Side-chain changes in a minibinder against a lipocalin-like protein

A phenylalanine on an exposed β-strand marks the binding site on the target, a lipocalin-like domain-containing protein from Flavobacteriales. All structures and effects on binding reported here are computed, not measured.

Target sequence: MRNNFILILLSTLLLSCGNDDSSNPNNTVNLVGQWKITQRTIDGNENPLGECEPFSTYTYIENGTYSELHYTADANTECLDNPSIEFNGTWQKNSETSYSFTNSNDETSEFLIEFNSNNSFTKTFSTLSNPNDPIIQTITEKFIRIE

Starting minibinder, 67 residues: MLRIRLNPEELKELIDFAKEEGYDELAEMLEKVVEDPNDPDSFDLNVFAPQAYWFIQLFEKFMERKK

Modelled complex:
Amino acid sequence: MRNNFILILLSTLLLSCGNDDSSNPNNTVNLVGQWKITQRTIDGNENPLGECEPFSTYTYIENGTYSELHYTADANTECLDNPSIEFNGTWQKNSETSYSFTNSNDETSEFLIEFNSNNSFTKTFSTLSNPNDPIIQTITEKFIRIE
Amino acid sequence: MLRIRLNPEELKELIDFAKEEGYDELAEMLEKVVEDPNDPDSFDLNVFAPQAYWFIQLFEKFMERKK
């Protein structure tokens, strides 16, 4: 029994990202902060968000930590006050549009991130349609900054 | 690392649901989860980021089915 999910993305550690430049333009975009999802497409087709997905938060901290909080409803409530799922790991900027996420098993995946403004970005990644289906899908998600 | 709030009976239901939906590898991972003795209504699942996406989508479908 093998975990086939590890092989979805090629190792991006081969990409060099040894940039120590301290360029600091006043109008730069920055992933650091908290964000919420507003749209998802799968292979270019809009895919409805879940009922409680607008409450989910996606947090990038300057020290390289990353977390997601996800909320669901149960039979008695519309959306629970406490998160049902917490997802944690680390993130790294590789280039202007390439970012990496690494889990606690040192498994790294790459995301394409394109800013629309300092308060909005689009995140694109590829994955299988499910773990047992060989069809590769491209997922695009839009995010807005939480003040 | 995913931390999921779900009691052990609901976890068994989720495993069955994952199999019904064709997520056999996620079902196998869930079958190997060890209960947290300090919080039996939560468990941890160590996943790669694309697996986390699939799990969250599966979990949301599961919770909608229960409504």
């Amino acid at each position: 029994m093998r975990n086939n999910f590890i092989l979805i993305l090629l190792s991006t550690l081969l990409l060099s990202c040894g940039n120590d430049d301290s360029s600091n333009p006043n109008n730069t975009v920055n992933l650091v902060g908290q964000w919420k999802i507003t749209q998802r497409t799968i292979d270019g087709n809009e895919n409805p968000l879940g009922e409680c997905e607008p409450f989910s938060t996606y947090t990038y901290i300057e020290n390289g930590t990353y977390s997601e909080l996800h909320y669901t409803a149960d039979a008695n409530t519309e959306c629970l006050d406490n998160p049902s799922i917490e997802f944690n790991g680390t993130w790294q900027k590789n280039s202007e549009t390439s970012y990496s996420f690494t889990n606690s098993n040192d498994e790294t995946s790459e995301f394409l991130i394109e800013f629309n403004s300092n308060n909005s970005f689009t995140k694109t990644f590829s994955t299988l349609s499910n773990p047992n289906d060989p069809i590769i899908q491209t997922i695009t998600e839009k995010f807005i900054r939480i003040e | 690392m995913l931390r999921i709030r779900l009691n052990p009976e609901e976890l068994k239901e989720l495993i069955d649901f994952a199999k019904e939906e064709g997520y056999d590898e996620l079902a196998e991972m869930l079958e190997k989860v060890v209960e947290d003795p300090n919080d039996p209504d939560s468990f941890d699942l160590n996943v790669f980021a694309p697996q986390a996406y699939w799990f969250i989508q599966l979990f949301e479908k599961f919770m909608e089915r229960k409504k």

That phenylalanine, target F87, meets both the binder's first strand and its third helix. The strand pairs with target S84, E86 and N88, while binder loops reach toward target N103 and P131. Each candidate is made from the current lead and compared with it.

1. The predicted verdict on G22→A + K67→N in the binder is weaker binding. Loop residue 22 keeps its backbone hydrogen bond to target N132, while the terminal asparagine trades a salt bridge with target E51 for a hydrogen bond to the backbone of target A73. Binder W54 also loses its hydrogen bonds to target T127 and L128. Neither change can be blamed alone.

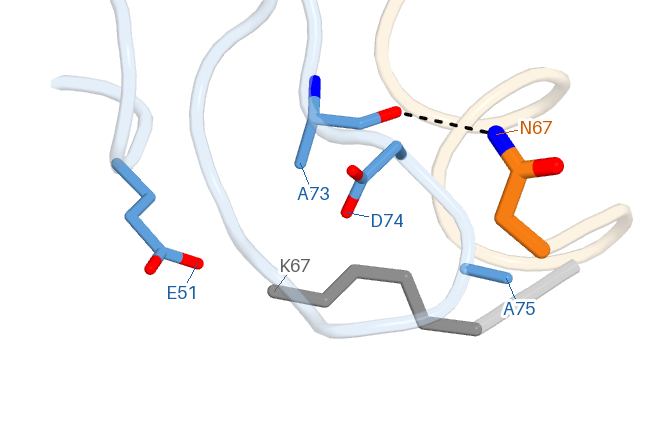
K67→N near target E51, A73, D74 and A75, with the old side chain gray, the new one orange and target residues blue. Each close-up shows one of several predicted models, with close polar atoms joined by dashes; a bond that most other predictions lack is treated as absent in the text.

2. Adding E60→R to the binder is expected to tighten binding. The glutamate, on the third helix, lies close to the like charge of target E53. Arginine instead rests against E53 and hydrogen bonds to target S56, H70 and the Y71 backbone, probably replacing repulsion with a well-matched polar fit. This candidate becomes the current lead.

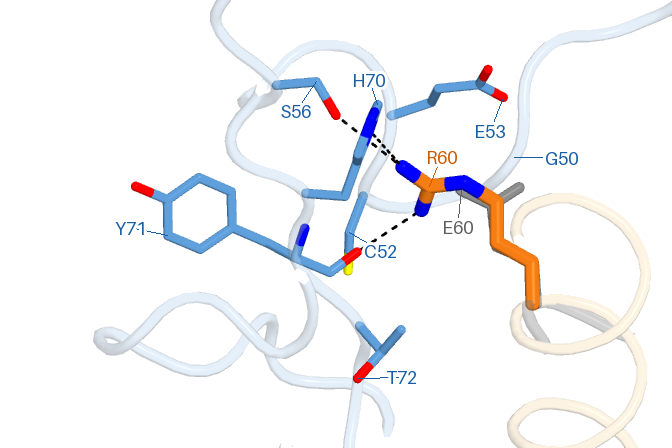
E60→R among target E53, S56, H70 and Y71.

3. Consider R3→M + R5→G, which is predicted to hurt binding severely. Methionine preserves the strand's backbone pairing with target E86, but glycine loses the pairing with target S84. Glycine's flexibility may fray the strand, although its effect is not isolated.

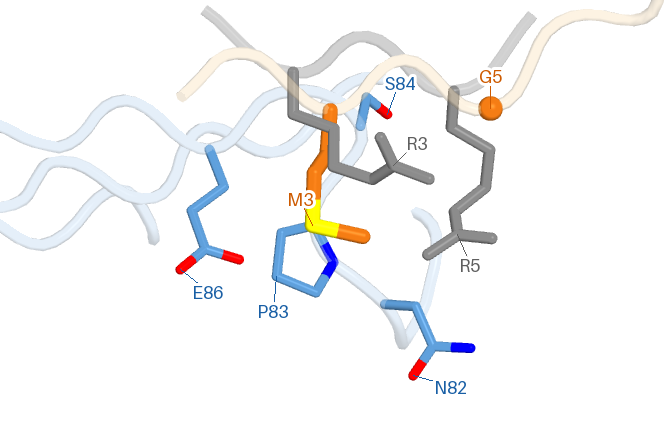
R3→M + R5→G opposite target P83, S84 and E86.

4. For P50→K + R60→A, the computed verdict is worse binding. On the third helix, lysine keeps contact with target S109 and exchanges target T127 for F111 and F125. Alanine gives up the arginine's whole hydrogen-bond network, a plausible cost, though the lysine may contribute too.

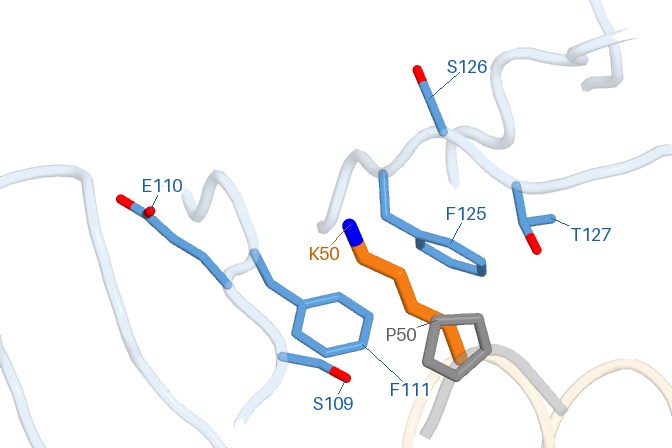
P50→K beside target S109, F111, F125 and T127.

5. Introducing I4→Q + P50→G is predicted to make binding far weaker. In the current lead, binder I4 grazes target S84 and I85, and binder P50 rests on target S109 and T127. The candidate cannot be placed reliably on the target, so its contacts are unknown. A more polar strand or a more flexible helix might unsettle the binder.

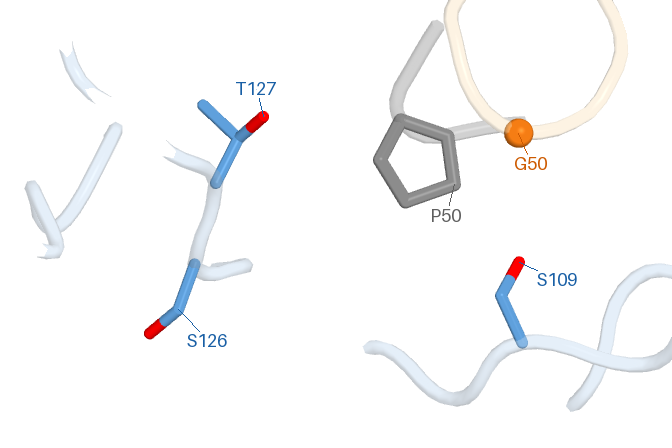
P50→G, laid onto the earlier design's pose, near target S109, S126 and T127.

6. Turning to L2→V, the prediction is a loss of affinity. Leucine in the binder's strand lies against target F87, whereas valine only brushes it and its neighbours. The shorter side chain probably lacks the reach to cover the ring.

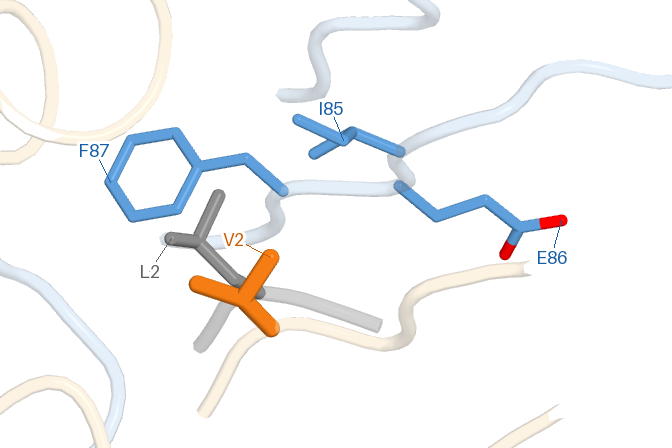
L2→V facing target I85, E86 and F87.

7. The modelled verdict on R3→N is weaker binding. Backbone pairing with target E86 persists, and the only contact lost is between binder F48 and target T108. Asparagine generally suits strands less well, but the contacts do not readily explain the result.

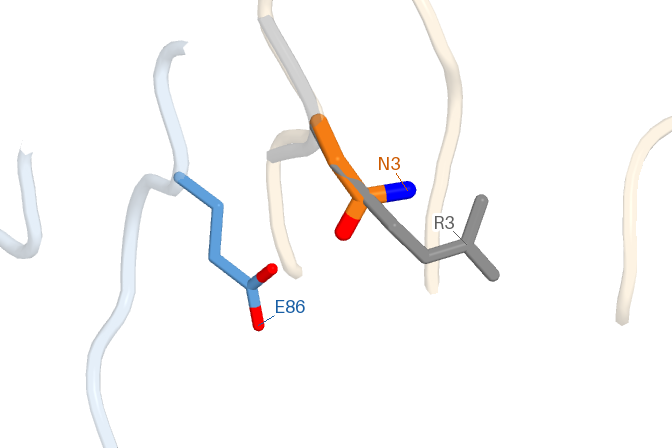
R3→N opposite target E86.

8. Adding N46→D is expected to leave binding about the same. The loop asparagine hydrogen bonds to target S104, and aspartate bonds to both target S104 and N105. Their similar shapes apparently serve much the same purpose, and the change is not retained here.

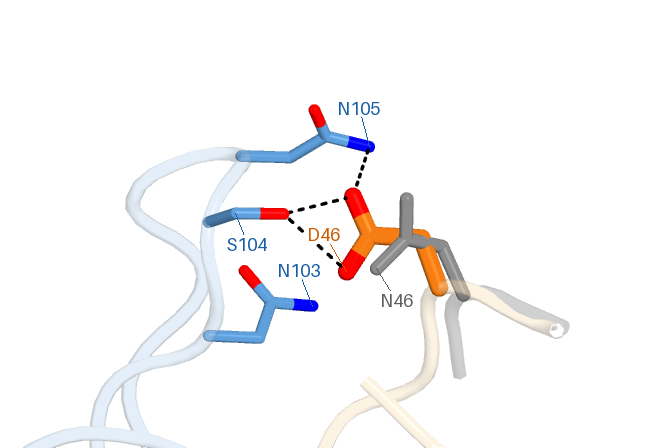
N46→D beside target N103, S104 and N105.

9. Consider N46→D + F48→P, which is predicted to help binding. Aspartate now rests on target S104 and bonds to the backbone of target N105. Proline keeps phenylalanine's contact with target E107 but leaves target T108 and S109, while binder A49 and F55 gain contacts with target F111 and I85, respectively. Since aspartate alone is neutral, replacing phenylalanine seems to matter, alone or in combination, perhaps by letting the adjoining helix settle. Both changes enter the current lead.

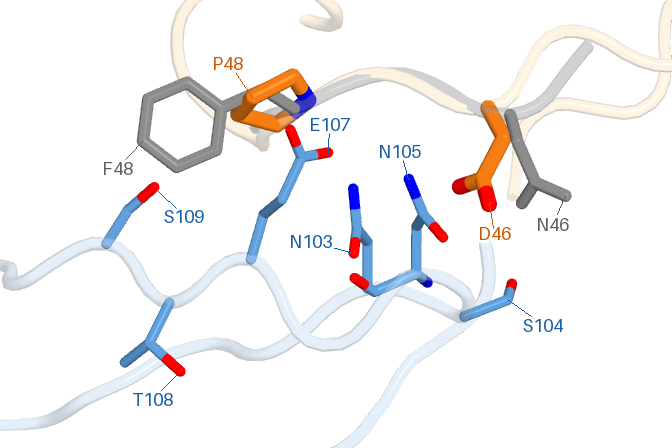
N46→D + F48→P near target S104, N105, E107, T108 and S109.

10. For R5→H, the computed verdict is essentially steady binding. Histidine preserves the backbone pairing and side-chain contact with target S84 and adds a hydrogen bond to target E86. The pairing seems to matter more than the extra bond, and arginine stays.

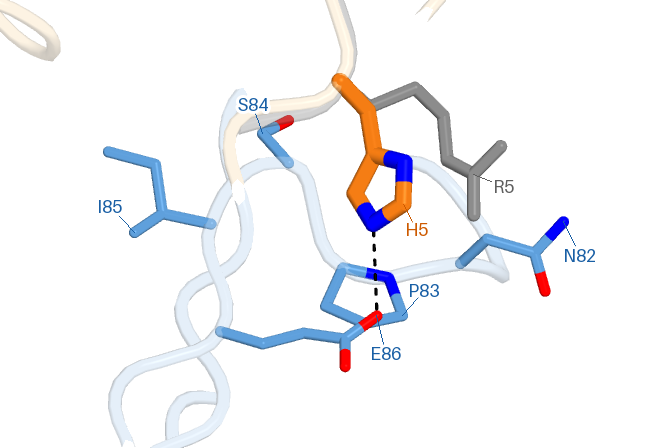
R5→H alongside target S84, I85 and E86.

11. Introducing I4→E is expected to weaken binding greatly. Isoleucine lies against target I85, whereas glutamate merely grazes target S84. Backbone pairing fails on both sides, between binder M1 and target N88 and between binder R5 and target S84. A charge at this hydrophobic position probably dislodges the strand.

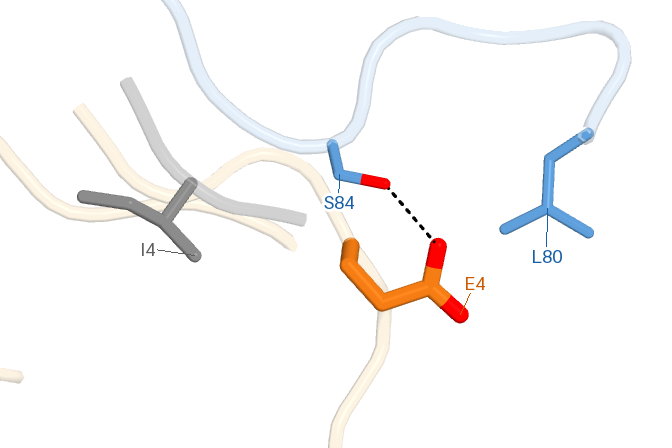
I4→E near target L80 and S84, with the old binder laid onto the new pose.

12. In the case of K67→R, predicted binding hardly changes. The terminal lysine has no lasting contact in the current lead, while arginine forms a salt bridge with target E51 and touches target A75 and T77. Such contacts may be worth little at a mobile chain end. The change is not kept.

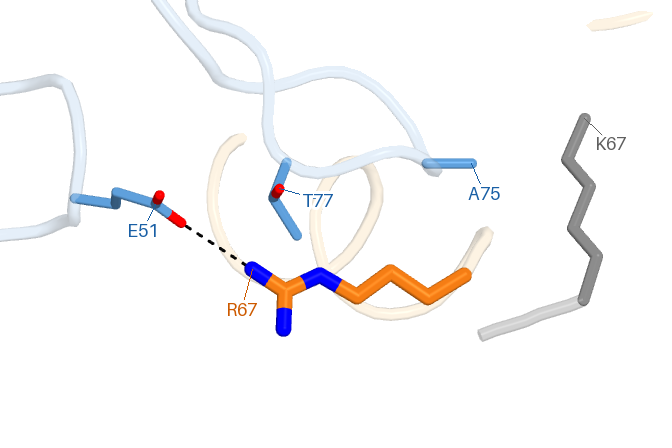
K67→R near target E51, A75 and T77, with the old binder laid onto the new pose.

13. The predicted verdict on R60→A is worse binding. Alanine forfeits the salt bridge with target E53 and the hydrogen bonds to target S56, H70 and Y71, retaining only a glancing contact with target T72. This suggests that arginine contributes through its own interactions, beyond removing the original negative charge.

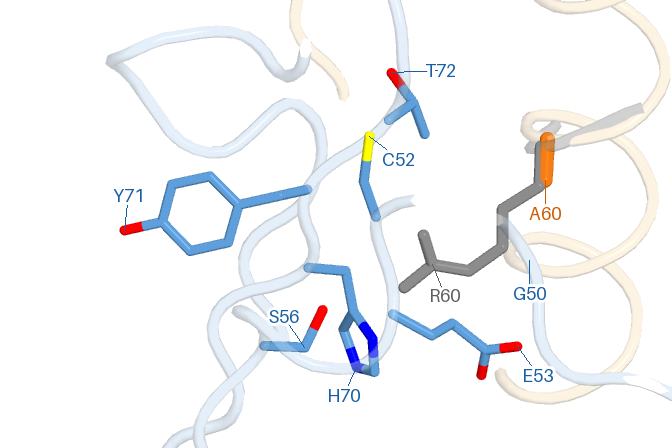
R60→A among target E53, S56, H70, Y71 and T72.

14. Adding P48→S is expected to make little difference to binding. Serine only skims target E107, where proline sits closely, and binder D46 gains a hydrogen bond to target S104. Proline remains in the current lead, but its ring appears dispensable, so the earlier gain may owe more to removing phenylalanine.

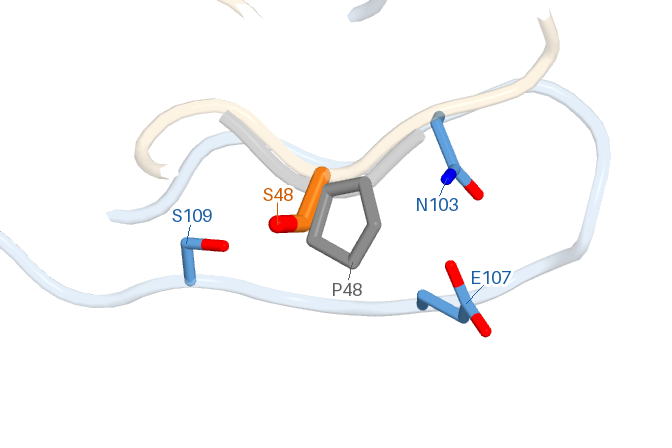
P48→S beside target N103, E107 and S109.

15. Consider R3→N again, now predicted to leave binding about level. Either residue pairs with target E86 through the backbone. The contacts do not show why asparagine is tolerated here but costly in the earlier lead. Arginine is retained.

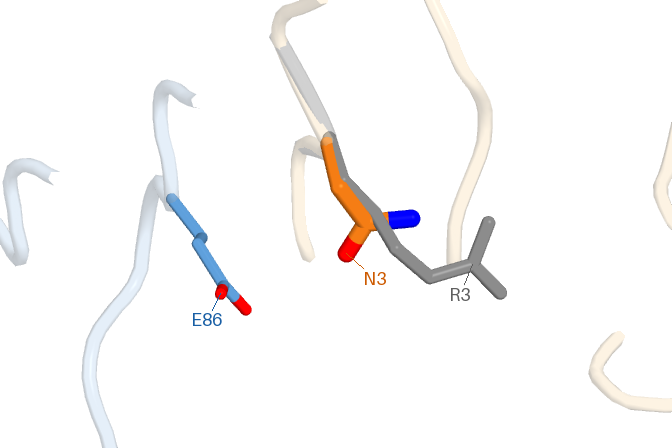
R3→N next to target E86.

16. For R3→P + A49→V, the computed verdict is far worse binding, and no dependable arrangement of the complex emerges. Proline lacks the amide hydrogen used in strand pairing, which could disrupt the link to target E86. Valine might crowd target F87 and F111, where alanine fits. Either could be responsible.

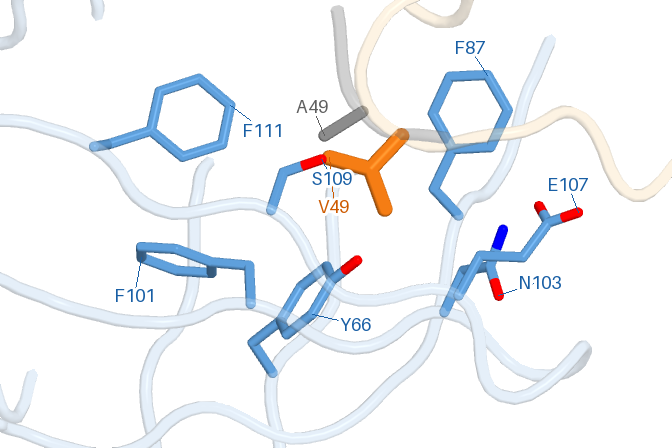
A49→V among target F87, F101 and F111.

17. Introducing A49→P + M63→R is predicted to weaken binding. Proline keeps alanine's contacts and adds target F101 and S109. Arginine, like methionine, lies against target T72, but binder R60 loses its salt bridge with target E53. Crowding at position 49 or a second positive charge one helical turn from R60 could explain the decline.

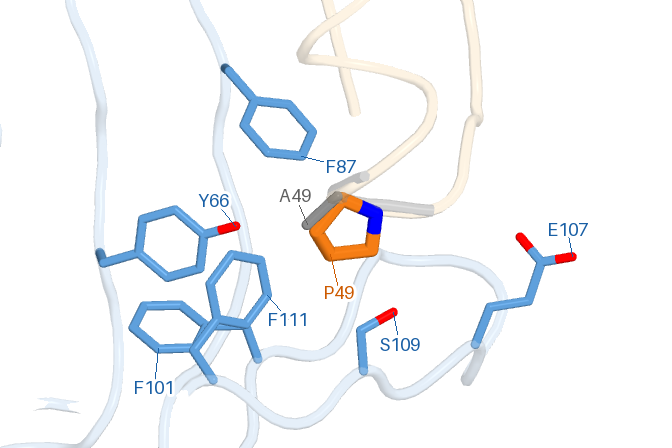
A49→P among target F87, F101, S109 and F111.

The best design is candidate 9, which carries N46→D + F48→P + E60→R and is predicted to bind far better than the start.

Final sequence: MLRIRLNPEELKELIDFAKEEGYDELAEMLEKVVEDPNDPDSFDLDVPAPQAYWFIQLFRKFMERKK

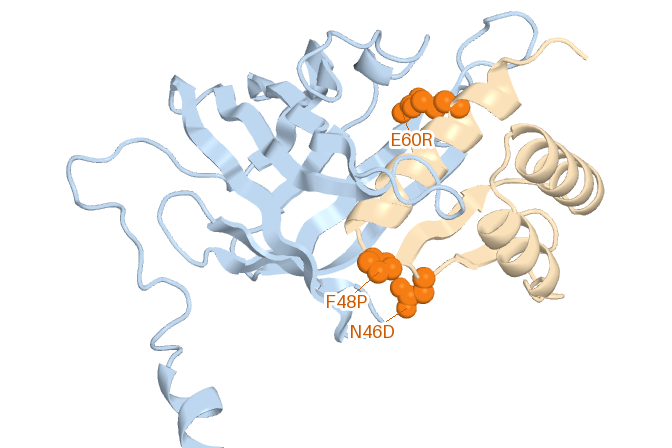
The final complex, with the target pale blue, the binder pale orange and side chains that differ from the start as orange spheres.

The predictions favor a binder strand that pairs through positions 1, 3 and 5 with target N88, E86 and S84, with hydrophobic L2 and I4 covering target F87 and I85. They also favor arginine at binder position 60, long enough to meet target E53 and donate hydrogen bonds nearby. In the binder's loop, proline or serine at 48, alongside D46, appears preferable to phenylalanine. Small binder A49 fits against the target's aromatic patch, and binder Y53, I56 and F59 supply further packing, though these three are never varied.

The predictions argue against shortening binder residue 2, placing glutamate at 4, or leaving glutamate or alanine at 60. Glycine or proline in the strand, larger residues at 49 and replacement of P50 are also suspect, although tested only alongside other changes. Extra polar contacts at binder positions 5 and 67 bring no clear predicted gain.